Minibinder variants against the YlqD protein

This site on the YlqD protein poses a problem of mixed chemistry. Phenylalanines and leucines lie among glutamines, lysines and glutamates, on a surface that is part helix and part strand. A binder has to cover the greasy groups without cutting their polar neighbors off from water or other hydrogen-bond partners. All complexes here are modeled, and all binding outcomes are predictions from those models, not measurements.

Target sequence: MKCIRKASVKHVLTSTKRAELTRSFEEEKVQLEREIKQLEFQYHHAQKKTPSQMVPSLKEKFDHEINRRQEKQQSLQFKMDQLNHLTEGSELFFEMTDVLIDVEVGSKWVSAENALTIVVKDGVVHEIRESENRET

Starting minibinder, 92 residues: GVTVEELEAVVDRAAAAGDSSVQAAAALVAFMIERNGGREIPYSEDEIAEIKRRLAARLREHGYTEGQARFVSNTAMELRGSEEAYAAYLRR

Predicted starting complex, target first:
Amino acid sequence: MKCIRKASVKHVLTSTKRAELTRSFEEEKVQLEREIKQLEFQYHHAQKKTPSQMVPSLKEKFDHEINRRQEKQQSLQFKMDQLNHLTEGSELFFEMTDVLIDVEVGSKWVSAENALTIVVKDGVVHEIRESENRET
Amino acid sequence: GVTVEELEAVVDRAAAAGDSSVQAAAALVAFMIERNGGREIPYSEDEIAEIKRRLAARLREHGYTEGQARFVSNTAMELRGSEEAYAAYLRR
């Protein structure tokens, strides 16, 4: 008899994967810095052409766009800090999935809530691990 | 469950330690993941809004800017202790 069981899929943080993520984050960091500088320059230029009584409205518009990019900078810094604190070989949770298992008279019963773990390393299933709570 | 009072305590400790907004967000995320076993905490929409408001206000009391307070409270409540959401967030 086939039964559905949950599996937690985790990916190994290899040196290749870390380098890939690091490069991607650094490129995004440079791009955000560039966009903010461009907005600041555009504001300064537009300010020269704007009557002084209208400058507060103009500033509000540019501040909105700059603040939005600054929030992305905080999110990006958070991700970079988290990546830097992870050791090579760390297992990063990727997804939950369903797997089929065979259950028959004599089988050890494992609760459907006790997910097994599938470890993927550089695109290959590296390990399949029983959950620590499989006794229930 | 994780209560807003427990999350406020994490904020208070981060502020006392002189943590940046990024470090405070990390502390909240780690606390929520640990407390709920990596599963999403099933807050209602009303609870999410209230927790965001309270955490942001608490961060502002500690001297974080409005933008910093919004970042910290939004990040914590976007992830809600879900290890899956956290991993997806890191990959975005």

At the start, binder helices 2, 4 and 5 converge on target Phe78, which sits in a helix. Binder helix 5 also reaches a strand carrying target Phe93 and Phe94. Each mutant is made from, and compared with, the best design so far, initially the starting design.

1. Taken on its own, Val22→Lys appears to strongly disfavor predicted binding. Valine, in binder helix 2, rests against target Gln77 and Phe78. With lysine, the binder cannot be placed reliably, so its contacts are unknown. A long, charged side chain is probably a poor substitute for a compact hydrocarbon in this spot. The mutation is dropped.

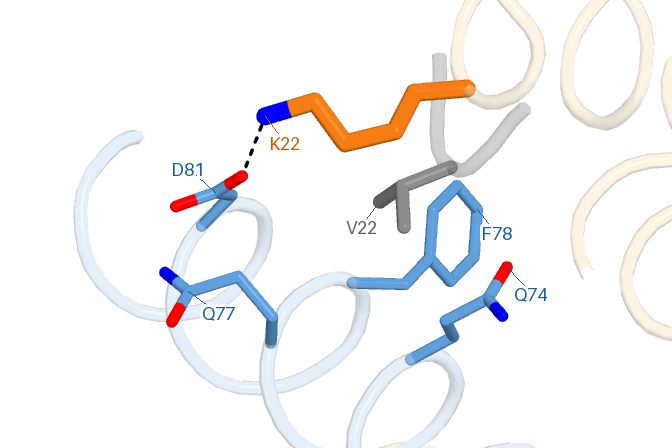
Val22→Lys with target Gln74, Gln77, Phe78 and Asp81; in close-ups the old side chain is gray, the new one orange and the target residues blue. Here and below, any dashes link polar atoms that lie close in one sampled model; the text follows the consensus of the predictions, so the two can differ.

2. After Glu83→Trp, the binder is predicted to bind more loosely. The glutamate, in binder helix 5, lies against target Phe93, whereas the mutant has no dependable modeled complex. Tryptophan could in principle stack with phenylalanine, but its bulk or the loss of negative charge may outweigh that. Glu83 stays.

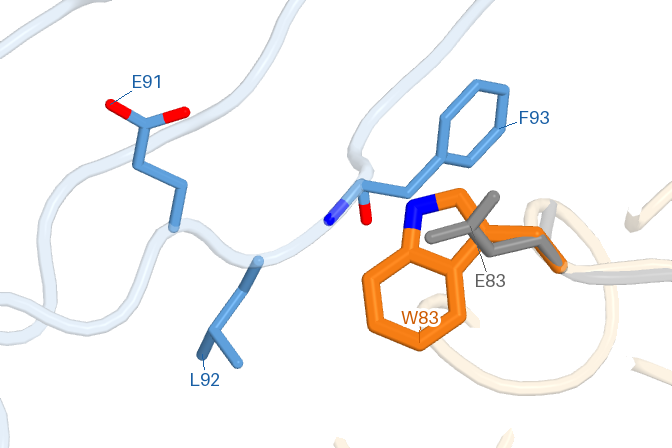
Glu83→Trp, laid onto the earlier design's pose, with target Glu91, Leu92 and Phe93.

3. For the Leu90→Lys mutant, predicted affinity falls far below that of the best design so far. Leucine, in binder helix 5, contacts target Lys79 and Gln82; where lysine would sit is uncertain. The mutation plausibly sacrifices nonpolar packing and brings a positive charge close to that of target Lys79. Leucine is retained.

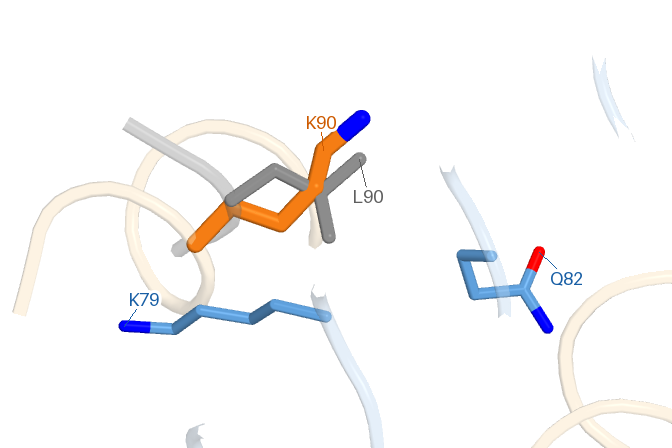
Leu90→Lys with target Lys79 and Gln82.

4. The Phe71→Leu mutant is classed as strongly affinity-reducing in the prediction. From binder helix 4, the phenyl ring spans target Gln74, Ser75 and Phe78. Leucine yields no trustworthy arrangement, which suggests that hydrophobicity alone cannot replace the ring's reach and flat shape in the starting design. Phe71 stays.

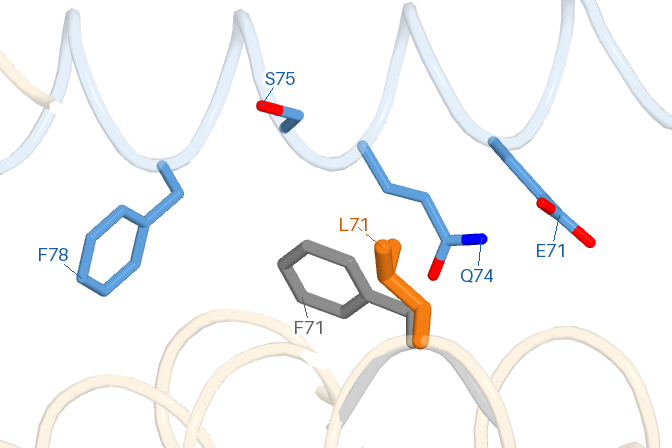
Phe71→Leu, superimposed on the earlier design's pose, with target Glu71, Gln74, Ser75 and Phe78.

5. With Glu83→Arg included, the binder is expected to underperform the best design so far. The side chain that touches target Phe93 reverses its charge, and the binder's position becomes uncertain. Arginine, like tryptophan, can stack on aromatic rings, so that ability seems insufficient here. The mutation is discarded.

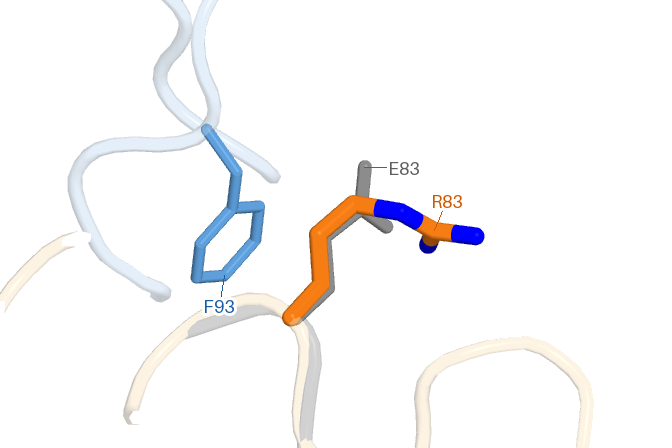
Glu83→Arg, laid onto the earlier design's pose, with target Phe93.

6. If Glu83→Pro is made, predicted binding is compromised. No reliable model shows what replaces the glutamate's contact with target Phe93. Proline restricts the backbone and could disturb helix 5, but the setbacks with such different replacements suggest that something about glutamate itself is useful. The starting design remains the best so far.

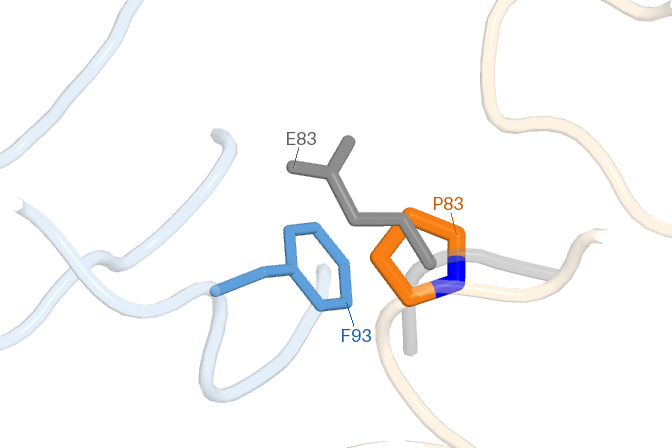
Pro83 of the Glu83→Pro mutant, overlaid on the earlier design's pose, with target Phe93.

7. Taken as a pair, Tyr89→Trp/Leu90→Lys appears to strongly disfavor computed binding. In binder helix 5, Tyr89 hydrogen-bonds to target Ser75 and leans on Phe78 and Lys79, while Leu90 meets target Lys79 and Gln82. The mutant cannot be positioned with confidence. Tryptophan lacks tyrosine's hydroxyl, but Leu90→Lys is already very damaging alone, so the tryptophan's effect is unknown. Neither mutation is kept.

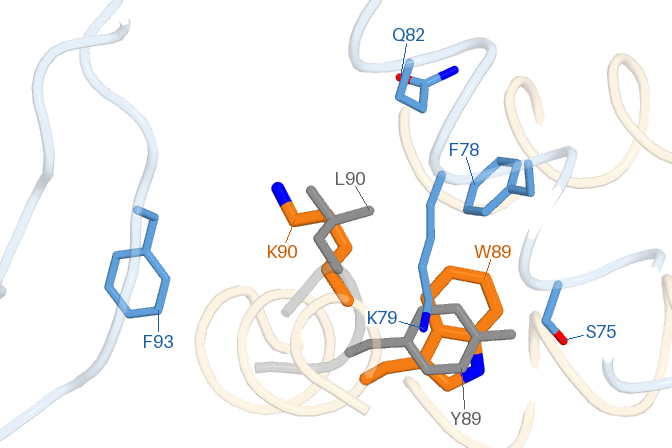
Tyr89→Trp/Leu90→Lys with target Ser75, Phe78, Lys79, Gln82 and Phe93.

8. After Phe71→Tyr, the binder is expected to bind much more loosely. The ring that contacts target Gln74, Ser75 and Phe78 gains only a hydroxyl, yet no convincing complex emerges. That hydroxyl may crowd the target helix or become buried without a partner. Phenylalanine is retained.

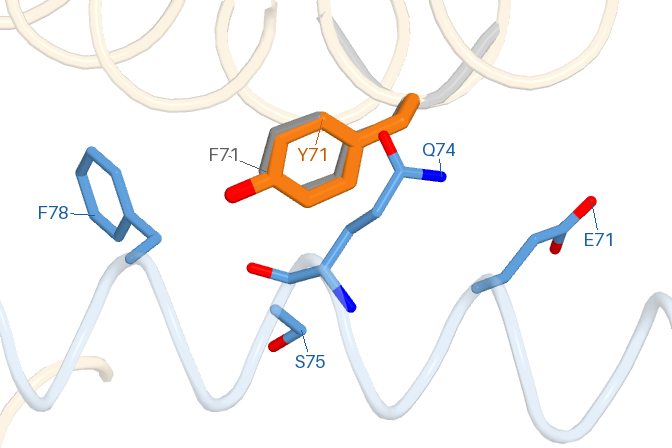
Phe71→Tyr, laid onto the earlier design's pose, with target Glu71, Gln74, Ser75 and Phe78.

9. For the Gln68→Leu mutant, computed affinity falls. The glutamine, in binder helix 4, only grazes target Gln74, and the mutant's placement is unresolved. So slight a contact does not explain the loss, although a polar side chain may suit this spot better. Gln68 stays.

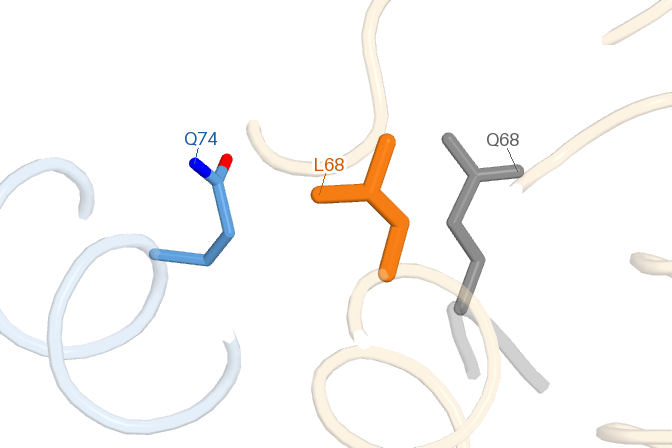
Gln68→Leu with target Gln74.

10. The Gly67→Ser/Ala87→Gln mutant is predicted to be strongly affinity-enhancing. In binder helix 4, glycine hardly reaches target Gln74, whereas serine contacts target Asn67 and Gln70 and hydrogen-bonds to Gln74 through both side chain and backbone. In helix 5, alanine touches only target Phe93, whereas glutamine lies along Leu92 and Phe93 and hydrogen-bonds to the Phe93 backbone. Binder Gln68 also settles against target Gln74, and binder Arg91 bonds to the target Phe93 backbone. Both mutations plausibly fill space while satisfying polar groups, but neither is tested alone, so the credit cannot be divided. Both are carried forward.

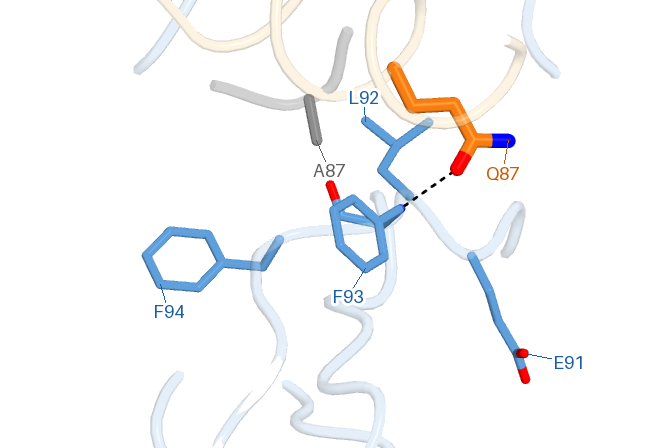
Ala87→Gln with target Glu91, Leu92, Phe93 and Phe94.

11. With Tyr86→His included, the binder is expected to track the best design so far closely. Tyrosine, in binder helix 5, contacts target Phe78 and Gln82 and hydrogen-bonds to the latter. Histidine keeps that bond and the Phe78 contact, but not the packing against Gln82. Binder Thr75 now reaches target Phe78, while binder Arg91 loses its bond to the target Phe93 backbone. Either polar ring seems adequate, and Tyr86 stays.

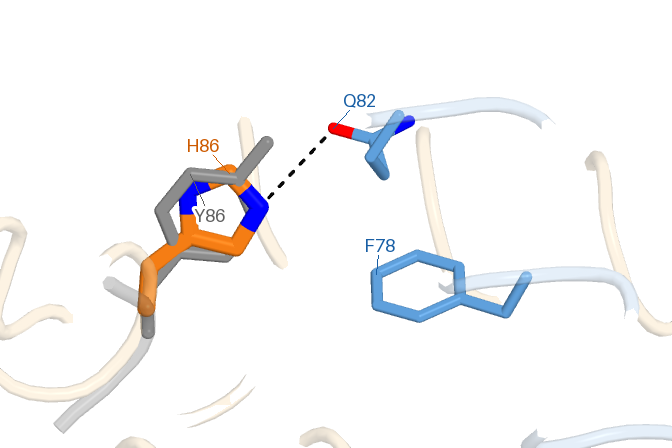
Tyr86→His with target Phe78 and Gln82.

12. If Glu84→Asp is made, predicted binding improves. Both side chains, in binder helix 5, rest on target Phe93. Binder Ala88 gains a backbone-to-backbone hydrogen bond with that residue, and binder Arg91 gains contact with target His11 while losing a bond to the target Phe94 backbone. The shorter acid may let helix 5 sit closer to the strand without changing its charge. This mutant becomes the best design so far.

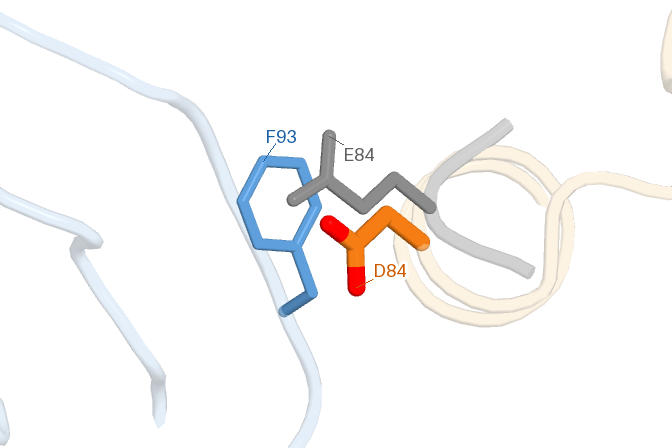
Glu84→Asp with target Phe93.

13. Taken on its own, Ser67→Thr appears binding-neutral in the prediction. Serine contacts target Asn67 and Gln70 and hydrogen-bonds to Gln70 and Gln74; threonine retains only the packing against Gln70. Binder Ala88 also loses its backbone bond to target Phe93. The contacts do not explain why these losses are tolerated. Ser67 is retained.

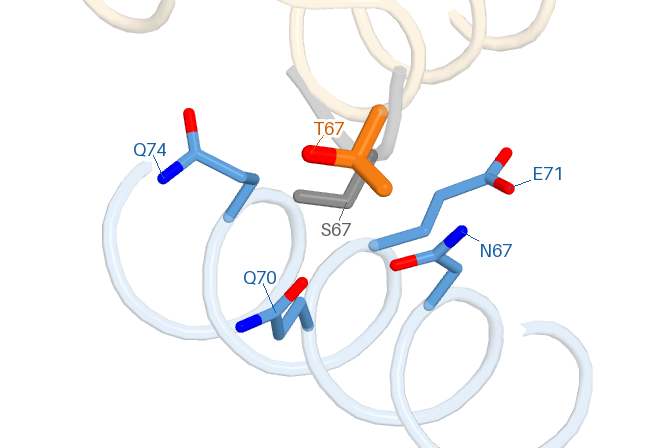
Ser67→Thr with target Asn67, Gln70, Glu71 and Gln74.

14. After Phe71→Val, the binder is predicted to bind about as before. The ring now spans target Glu71, Gln74, Ser75 and Phe78, of which valine reaches only Glu71 and Gln74. Binder Val22, Thr75 and Leu90 gain contacts with target Asp81, Phe78 and Leu86, respectively. Binder Ser21 loses its hydrogen bond to target Gln74, and binder Ser67 loses its contact with target Asn67 and its bond to Gln70. Repacking may compensate for the missing ring, or the mutations already adopted may make it less necessary. Leucine and valine are tested in different backgrounds, so they cannot be compared directly. Phe71 stays.

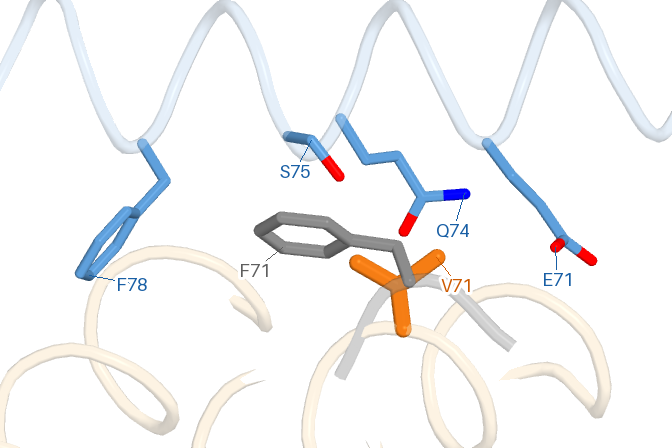
Phe71→Val with target Glu71, Gln74, Ser75 and Phe78.

15. For the Ser21→His/Phe71→His mutant, predicted affinity falls steeply. Ser21, in binder helix 2, hydrogen-bonds to target Gln74, which binder Phe71 also covers along with target Glu71, Ser75 and Phe78. The mutant has no well-defined binding position. Histidine might be too bulky at binder position 21 or too polar at 71, but the effects cannot be separated. Both mutations are dropped.

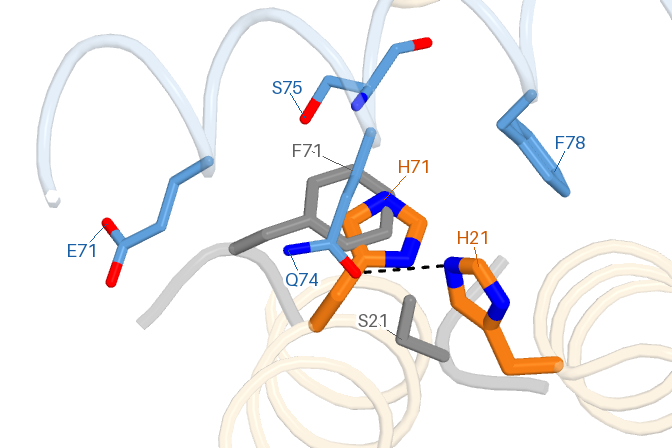
Ser21→His/Phe71→His with target Glu71, Gln74, Ser75 and Phe78.

16. The Arg91→Leu mutant is computed to be affinity-enhancing. Arginine, at the end of binder helix 5, contacts target His11 and Leu92; leucine keeps both and adds Phe94. Binder Ala88 and Arg92 also come to rest on target Phe94, and Arg92 hydrogen-bonds to its backbone. A branched hydrocarbon probably suits this largely nonpolar strand patch better than a charged side chain does. The mutation is kept.

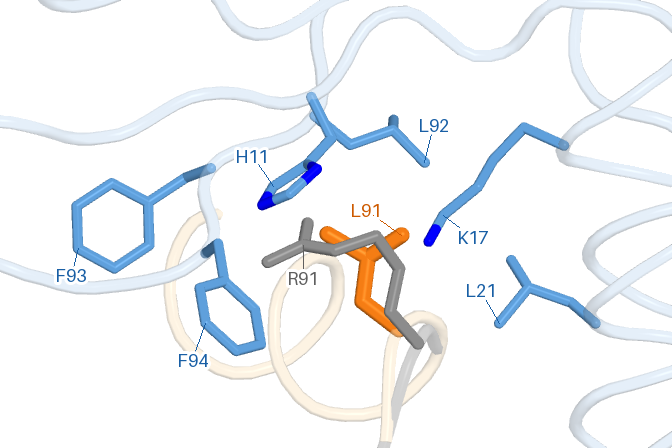
Arg91→Leu with target His11, Lys17, Leu21, Leu92, Phe93 and Phe94.

The best design overall carries Gly67→Ser/Glu84→Asp/Ala87→Gln/Arg91→Leu. It is predicted to bind far better than the start, and its interface is modeled with confidence.

Final sequence: GVTVEELEAVVDRAAAAGDSSVQAAAALVAFMIERNGGREIPYSEDEIAEIKRRLAARLREHGYTESQARFVSNTAMELRGSEDAYQAYLLR

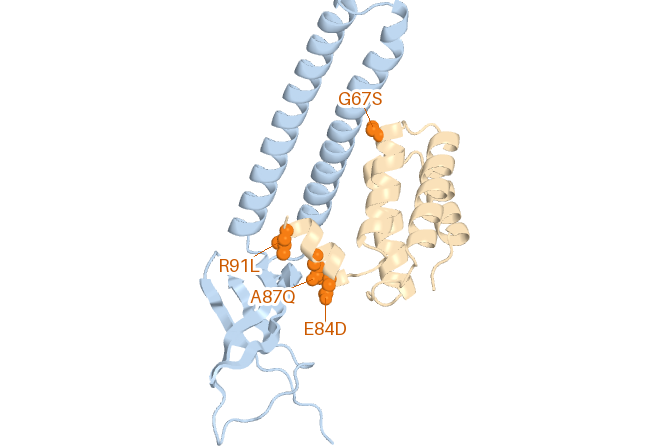
The final complex, with the target pale blue, the binder pale orange and the side chains that differ from the start as orange spheres.

Along the target helix, the predictions favor nonpolar packing bordered by hydrogen bonds. Binder Val22, Ala25, Phe71, Tyr86 and Tyr89 surround target Phe78, and binder Leu90 covers target Lys79, Gln82 and Leu83. Binder position 86 accepts tyrosine or histidine, and position 67 a small hydroxyl residue, serine or threonine. In the final model, binder Ser21 and Tyr89 hydrogen-bond to target Gln74 and Ser75, respectively, and binder Arg70 forms a salt bridge with target Glu71.

Along the target strand from Leu92 to Phe94, the predictions favor a close fit with hydrogen bonds to the backbone. On the binder, that means a short acid at 84, leucine at 91 and glutamine at 87, the last supported only jointly with Ser67. They disfavor lysine at binder positions 22 and 90, leucine at 68, tryptophan, arginine or proline at 83, and histidines at 21 and 71 together. Phenylalanine is the safest choice at binder position 71, where leucine and tyrosine carry large predicted costs in the starting design, although valine is tolerated in an improved one.